# Antibody Fv variants against a Lachnospiraceae protein

The target was a large polyvalent protein associated domain-containing protein from Lachnospiraceae.

Target sequence: MITTEELKKVEGNYFEVLQTGAFAVTLRSKNTGHYWHLIEREYPTFRHFVIYHKHNDSDEYHTQGTACNLTEAVSGIKSHDEFQMNGRKKVWKGKGRI

Starting Fv, with each chain numbered sequentially: VH: EVQLVESGGGLVQPGGSLRLSCAASGFTIRFTEMHWVRQAPGKGLEWVGWISAFFGLTDYADSVKGRFTISADTSKNTAYLQMNSLRAEDTAVYYCAREDQPKMYWGQGTLVTVSS VL: DIQMTQSPSSLSASVGDRVTITCRASQDIRNALAWYQQKPGKAPKLLIYSASYLESGVPSRFSGSGSGTDFTLTISSLQPEDFATYYCQQDLDFLLTFGQGTKVEIK

Folding the sequences together gives this model.
């Protein structure tokens, strides 16, 4: 279940939040203008999000991937945005020490 | 009590069209996921497609994509399966099912026979 | 798409036998797996959800196990009413897929 605290962490600087529910949020990226549904599947022992994506309002959504939590889903959108803004070339960044 | 009643099945010739209905009661289809699943005589269960009326999402199995369309009329609490360009291999019992994670609720099915 | 491979396709067993049916997913589905029983002319009946949770009203001789890609339905002591076809089904996403079924027949 998506909490109010989790929704607050979905950054208003990066995303426009178009719709919210207990198990779903609809976002528009301010960087690409693309549309995203992040839909949580309800499981007793884990969290799972199915990610839907479209470029334009008139397009149909298609599946884009999955995530284990809302933070991971949001991170995936940002990575996809970087890919799109770089002309679909994969940008390899050196591994930092962590 | 959740109930799903499929109707509209029957005999149709190859290349024909048929529309199935799934009348729901005990819940509102606007806020739930509805599936169509079929079973050819003597064969296993095959997912046909799915609709979320709330999110405006549909998807279909490759075997029916482009020929079948799922829709919902939330005012009638009814889901529909429009089947076009029917083929003999589409002969099956068609079930509608309500998704109520982690469970599914099934109707009793309606038979579609595609034969010359 | 997540494909489900069920084994065996059929088996013959006697009342009282322990029966084991397996299901393999083409990718990690965690425990997002259901088992169904189907008798001729009837809709599928839910037995097990989330890999190992017994549905209400289902006899305790039915059990499910596994996670990830490999799953098992076990009937500890087969009863006459258990002769049916059994299906696994993944529900990790909205694109449901079923195993091809296992027919359990009287020996």
């Amino acid at each position: 279940m998506i909490t109010t605290e989790e929704l607050k962490k979905v950054e208003g600087n990066y995303f426009e939040v178009l719709q919210t529910g207990a198990f779903a949020v609809t976002l528009r990226s301010k960087n690409t203008g693309h549309y995203w549904h992040l839909i949580e599947r309800e499981y007793p022992t884990f969290r799972h999000f199915v990610i839907y994506h479209k470029h334009n309002d008139s397009d149909e959504y298609h599946t884009q991937g999955t995530a284990c939590n809302l933070t991971e889903a949001v991170s995936g959108i940002k990575s996809h945005d970087e890919f799109q803004m770089n002309g679909r070339k994969k940008v390899w960044k050196g591994k930092g020490r962590i | 009590e959740v109930q799903l009643v499929e109707s509209g099945g029957g005999l149709v010739q190859p290349g024909g069209s048929l529309r199935l209905s799934c009348a729901a009661s005990g819940f509102t289809i606007r806020f739930t996921e509805m599936h169509w699943v079929r079973q050819a005589p003597g064969k296993g269960l095959e997912w046909v497609g799915w609709i979320s009326a709330f999110f405006g999402l549909t998807d279909y199995a490759d075997s029916v994509k482009g020929r079948f369309t799922i829709s919902a009329d939330t005012s009638k609490n009814t889901a529909y399966l429009q089947m076009n360009s029917l083929r003999a291999e589409d002969t099956a019992v068609y079930y509608c099912a309500r998704e109520d994670q982690p469970k599914m609720y099934w109707g009793q099915g309606t038979l579609v026979t595609v034969s010359s | 798409d997540i494909q489900m491979t069920q084994s065996p396709s059929s088996l013959s067993a006697s009342v009282g036998d322990r029966v084991t049916i397996t299901c393999r997913a083409s990718q990690d589905i965690r425990n997002a797996l259901a088992w169904y029983q189907q008798k001729p002319g009837k809709a599928p009946k839910l037995l097990i959800y989330s890999a190992s949770y017994l549905e209400s009203g289902v006899p305790s001789r039915f059990s499910g196990s596994g996670s990830g890609t490999d799953f098992t339905l076990t009937i500890s002591s087969l009863q006459p009413e258990d002769f049916a076809t059994y299906y696994c089904q993944q529900d990790l996403d909205f694109l449901l897929t079923f195993g091809q079924g296992t027919k359990v027949e009287i020996k």

All structures and binding outcomes here were predicted from models of the complex, and none was measured.

## 1. Heavy Phe54Asn and Phe55Glu, light Tyr53Trp

The variant combining heavy Phe54Asn and Phe55Glu with light Tyr53Trp ranked far worse than the starting design, which remained the reference. In CDR-H2, heavy Phe54 had rested on target Gln19, and heavy Phe55 on target Ala24, His37 and Ile39. Light Tyr53 had only grazed target Pro44 and Thr45. The variant could not be placed reliably, perhaps because polar groups had replaced two rings covering the target's strands.

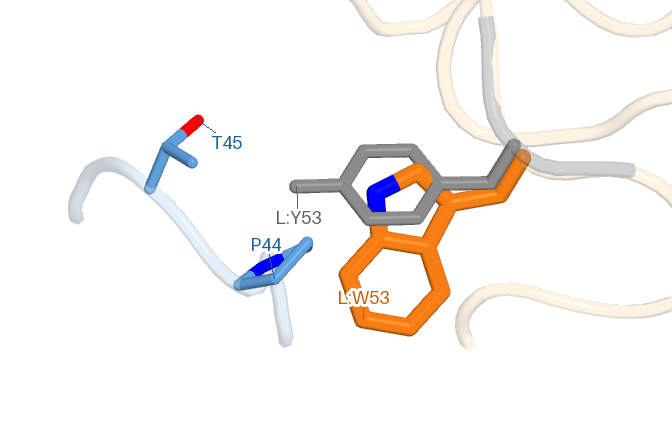
Light Tyr53Trp, overlaid on the reference pose, with the old side chain gray, the new one orange and target Pro44 and Thr45 blue. Only one of the repeated predictions is pictured each time, with dashes for its possible hydrogen bonds; the text counts only contacts that most of the models share.

## 2. Heavy Phe54Tyr, light Phe94Leu

Predicted affinity was higher with heavy Phe54Tyr and light Phe94Leu, and this variant became the reference. The tyrosine preserved the packing against target Gln19, while adding a backbone hydrogen bond with it and a hydrogen bond to the backbone of target Thr20. The smaller leucine still met target Ile39 and Arg41 but lost Val50 and Tyr52. The added bonds may have outweighed the lost packing, although neither mutation was tested alone.

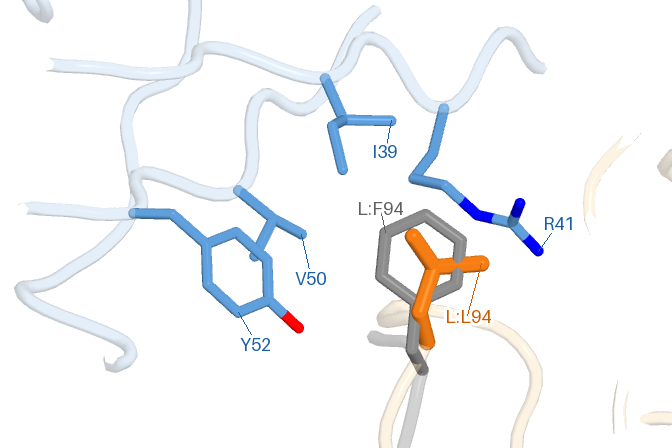
Light Phe94Leu beside target Ile39, Arg41, Val50 and Tyr52.

## 3. Heavy Glu99Asp and Gln101Phe

Together, heavy Glu99Asp and Gln101Phe in CDR-H3 were expected to enhance affinity, and both were carried forward. The shorter acid kept the salt bridge to target Arg41. The phenylalanine gave up glutamine's hydrogen bond to the backbone of target Glu42 but lay against Tyr43 as well as Arg41, both favorable neighbors for an aromatic ring. Light Asp91 also exchanged a backbone hydrogen bond with target Arg41 for a salt bridge, which may have contributed.

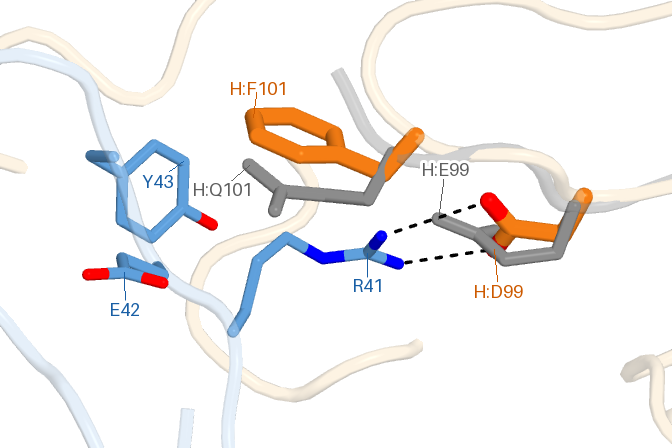
Heavy Gln101Phe and Glu99Asp with target Arg41, Glu42 and Tyr43.

## 4. Heavy Tyr54Leu and Leu57Lys, light Leu94Asn

Heavy Tyr54Leu and Leu57Lys with light Leu94Asn gave a much lower predicted affinity, so the reference stood. Heavy Tyr54 had engaged target Gln19, heavy Leu57 had lain against target His37, Tyr52 and Tyr61, and light Leu94 had covered target Ile39, Arg41 and Val50. No dependable model of the new complex emerged. Placing a charge and an amide where leucines had packed was plausibly costly, since polar groups need partners to replace the water they shed.

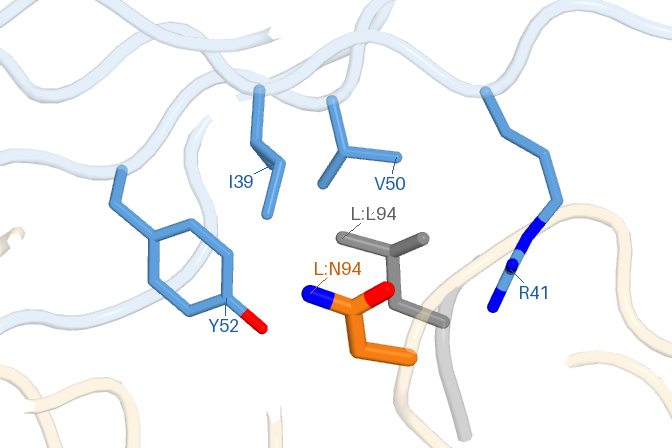
Light Leu94Asn, overlaid on the reference pose, near target Ile39, Arg41, Val50 and Tyr52.

## 5. Heavy Glu33Ile, light Asn31Phe

With heavy Glu33Ile and light Asn31Phe, the design ranked better and became the reference. In CDR-L1, the asparagine's hydrogen bond to target Thr45 gave way to ring packing against target Phe46. Heavy Glu33 had only brushed target Ile39, and the isoleucine made no lasting contact. Nonpolar contact with the target loop could explain the gain, but so could removing a charge from the edge of the interface.

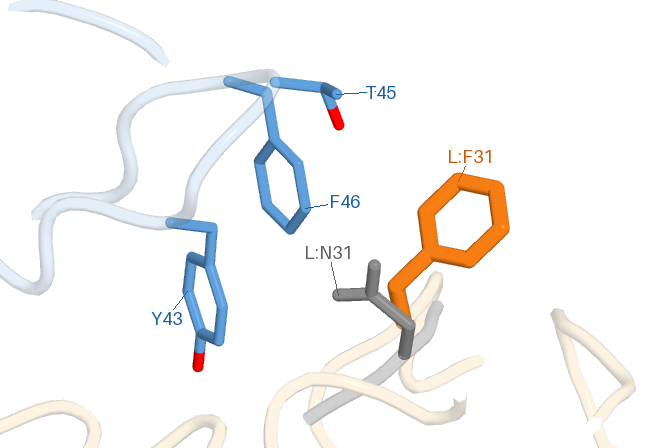
Light Asn31Phe with target Tyr43, Thr45 and Phe46.

## 6. Heavy Tyr54Asp, light Asp91Thr

Pairing heavy Tyr54Asp with light Asp91Thr was expected to reduce affinity sharply, and neither was kept. The tyrosine had bonded to target Gln19 and Thr20, while light Asp91 in CDR-L3 had hydrogen-bonded to target Tyr43. The variant's binding geometry was uncertain, but the mutations may have loosened two separate parts of the interface at once.

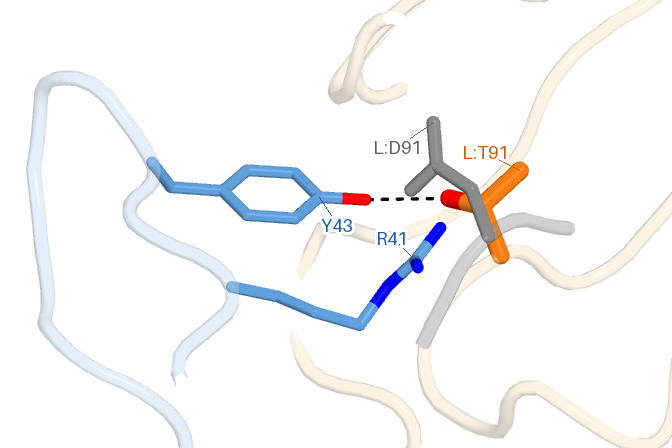
Light Asp91Thr with target Arg41 and Tyr43.

## 7. Heavy Phe55Tyr, light Phe31Leu and Leu92Ile

The combination of heavy Phe55Tyr with light Phe31Leu and Leu92Ile ranked far worse and was set aside. Light residues 31 and 92 kept their respective contacts with target Phe46 and His48. Heavy Tyr55 lost the phenylalanine's packing against target Thr20 and His37, instead touching Phe23 and bonding to the backbone of Gly21 and Ala24. Its hydroxyl may have drawn the ring out of a better position, although the contacts did not settle the cause. New hydrogen bonds did not guarantee a better prediction.

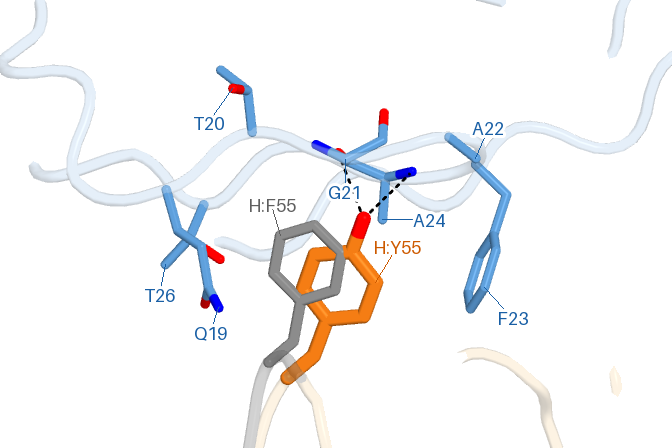
Heavy Phe55Tyr beside the target stretch from Gln19 to Ala24, with target Thr26.

## 8. Heavy Phe55Leu and Leu57Lys

Predicted affinity fell steeply with heavy Phe55Leu and Leu57Lys, leaving the reference unchanged. Heavy Phe55 had spanned target Gln19, Thr20, Ala24 and His37, and heavy Leu57 had continued that cover over target His37 and Tyr61. The variant found no convincing placement. A smaller side chain beside a charged one probably made a poor substitute for this nonpolar surface.

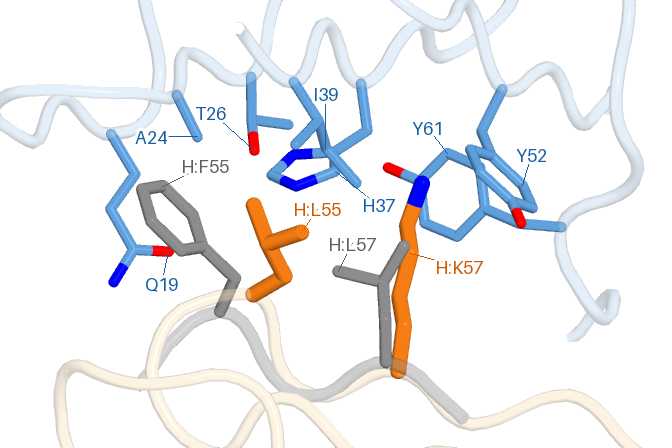
Heavy Phe55Leu and Leu57Lys, overlaid on the reference pose, among target residues including Gln19, Ala24, His37 and Tyr61.

## 9. Heavy Tyr54Ser, light Ala32Leu

Heavy Tyr54Ser and light Ala32Leu together ranked far worse and were dropped. The serine made none of the tyrosine's contacts with target Gln19 and Thr20. Light Ala32 had fitted against target Tyr43, whereas the leucine only skimmed target Phe46 and His48. Elsewhere, heavy Phe55 lost target His37, heavy Leu57 lost target Tyr61, and light Arg30 lost target Phe46. Too little bulk at one site and too much at the other may have shifted the whole Fv.

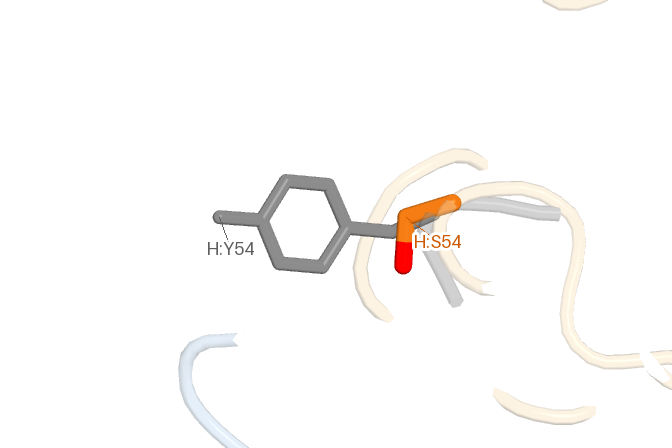
Heavy Tyr54Ser, with the reference overlaid on the variant's pose and no target residue near enough to draw.

## 10. Heavy Asp59Gly, light Phe31Ile

Predicted affinity was essentially unchanged by heavy Asp59Gly and light Phe31Ile, so the reference was retained. The glycine lost the aspartate's hydrogen bond and packing with target Tyr52, while the isoleucine kept target Phe46 and also reached Tyr43. Either the effects offset each other or neither mattered much.

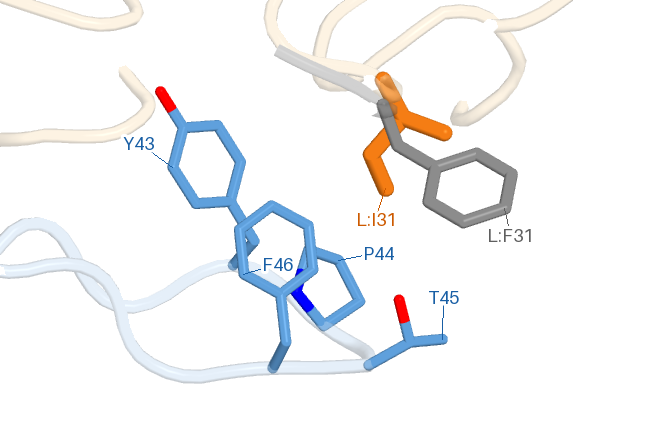
Light Phe31Ile with target Tyr43, Pro44, Thr45 and Phe46.

## 11. Heavy Tyr54Asn and Leu57Gly

The heavy mutations Tyr54Asn and Leu57Gly were expected to reduce affinity greatly and were not adopted. They removed the ring that had met target Gln19 and Thr20 and the side chain that had covered target His37 and Tyr61. The model was too uncertain to show new contacts, but lost packing was a likely cause, and glycine may also have made CDR-H2 more flexible.

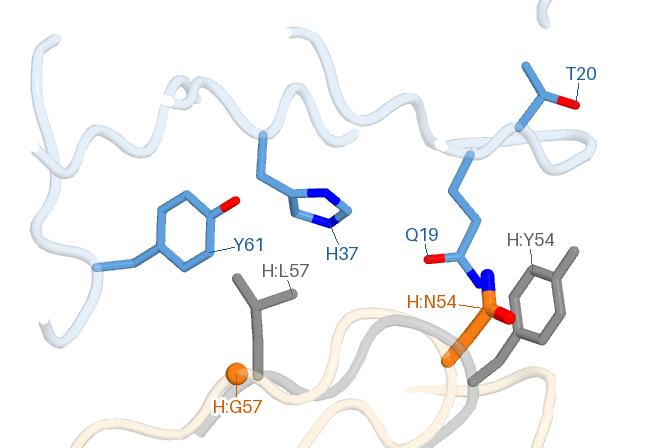
Heavy Tyr54Asn and Leu57Gly, overlaid on the reference pose, with target Gln19, Thr20, His37 and Tyr61.

## 12. Heavy Leu57Lys, Asp99Gln and Phe101Ser

A variant carrying heavy Leu57Lys, Asp99Gln and Phe101Ser ranked far below the reference and was discarded. It had no well-defined binding mode. Neutral glutamine could not reproduce the salt bridge to target Arg41, and serine was too small to replace a ring lying across target Arg41, Glu42 and Tyr43. Lysine again put a charge where leucine had met target His37 and Tyr61. Any of these could have contributed.

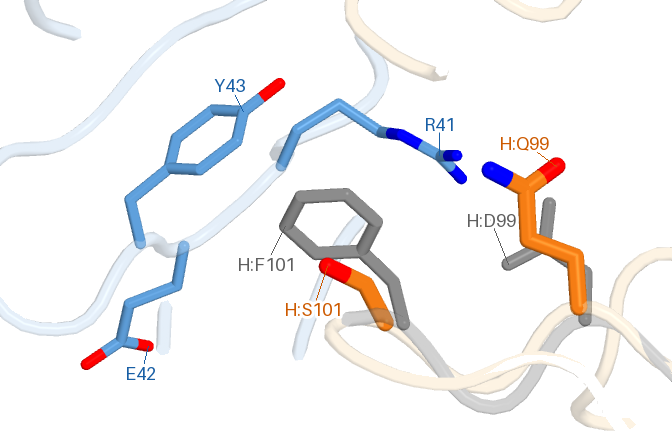
Heavy Phe101Ser and Asp99Gln, overlaid on the reference pose, with target Arg41, Glu42 and Tyr43.

## 13. Heavy Phe55Arg, light Arg30Ser

With heavy Phe55Arg and light Arg30Ser, predicted affinity was much lower, and the reference held. The complex could not be modeled with confidence. A flexible, charged arginine probably suited the patch around target Ala24 and His37 less well than phenylalanine had, and serine lacked the long side chain that light Arg30 had laid against target Phe46.

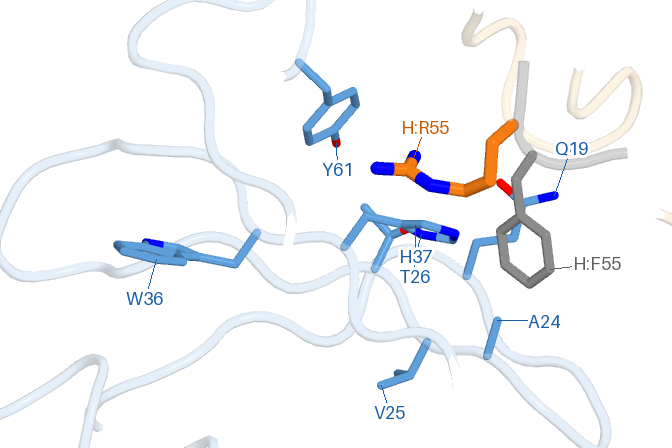
Heavy Phe55Arg, overlaid on the reference pose, among target residues including Gln19, Ala24, Val25 and His37.

## 14. Heavy Asp99Glu, light Phe31Met and Leu95Asp

Combining heavy Asp99Glu with light Phe31Met and Leu95Asp raised predicted affinity and gave a new reference. The restored glutamate kept the salt bridge to target Arg41. Where the phenylalanine had met only target Phe46, the methionine also reached Tyr43 and Pro44, suggesting that a flexible nonpolar chain followed this loop more closely. Light residue 95 had no persistent target contact in either form, but nearby light Asp91 regained a backbone hydrogen bond with target Arg41, and light Leu92 gained packing against target Tyr43. No single mutation could be credited.

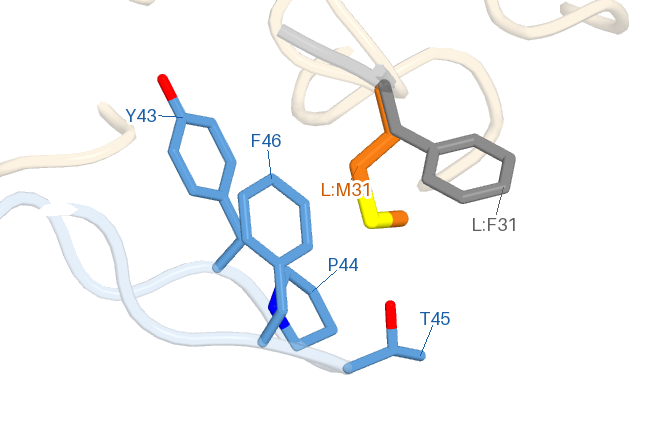
Light Phe31Met with target Tyr43, Pro44, Thr45 and Phe46.

## 15. Heavy Thr58His, light Asp91Trp

The variant with heavy Thr58His and light Asp91Trp ranked worse and was not kept. The histidine formed a hydrogen bond to target Glu60, where threonine had made no stable contact. The tryptophan kept a backbone bond with target Tyr43 but lost the aspartate's other hydrogen bonds to Tyr43 and Arg41, and light Leu92 parted from target Tyr43. Disturbing CDR-L3 with a bulky ring apparently cost more than the new bond supplied.

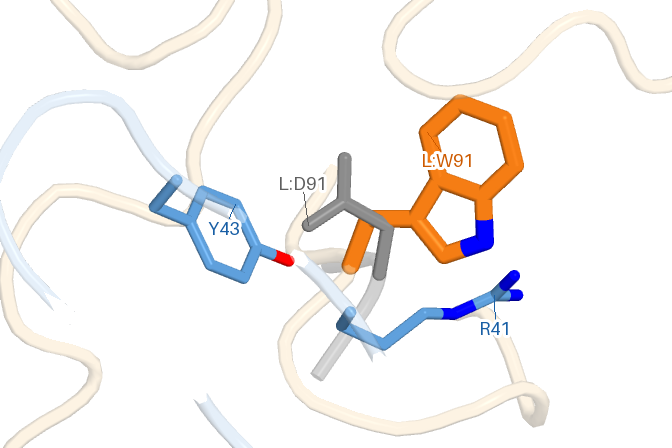
Light Asp91Trp with target Arg41 and Tyr43.

## The final design and what the target favors

Variant 14 was the best overall and ranked far better than the start. It carried heavy Glu33Ile, Phe54Tyr and Gln101Phe and light Asn31Met, Phe94Leu and Leu95Asp, and its interface was predicted with confidence.

Final Fv: VH: EVQLVESGGGLVQPGGSLRLSCAASGFTIRFTIMHWVRQAPGKGLEWVGWISAYFGLTDYADSVKGRFTISADTSKNTAYLQMNSLRAEDTAVYYCAREDFPKMYWGQGTLVTVSS VL: DIQMTQSPSSLSASVGDRVTITCRASQDIRMALAWYQQKPGKAPKLLIYSASYLESGVPSRFSGSGSGTDFTLTISSLQPEDFATYYCQQDLDLDLTFGQGTKVEIK

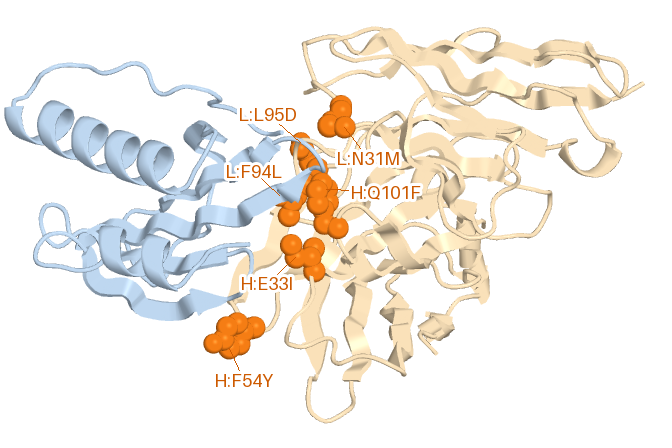
The final complex, with the target pale blue, the binder pale orange and side chains that differ from the start as orange spheres.

Over the target's strands, the predictions favored aromatic and nonpolar side chains: heavy Tyr54 on target Gln19, heavy Phe55 around target Ala24 and His37, and heavy Leu57 against target His37 and Tyr61. Heavy Trp50 and light Leu94 extended this cover across target Ile39, Val50 and Tyr52.

Around target Arg41 and Tyr43, they favored an acid of either length at heavy 99, an aromatic ring at heavy 101, and the hydrogen bonds of light Asp91 and Leu92. The loop holding target Pro44 and Phe46 was best matched by a nonpolar residue such as methionine at light 31, flanked by light Arg30 and a small light Ala32.

Changes to avoid, as judged from combined mutations, were nonaromatic residues at heavy 54, replacement of heavy Phe55 even by tyrosine, lysine or glycine at heavy 57, loss of the acid and ring in CDR-H3, bulk at light 32, and replacement of light Asp91. In general, the predictions favored added hydrogen bonds only when the core packing was largely preserved.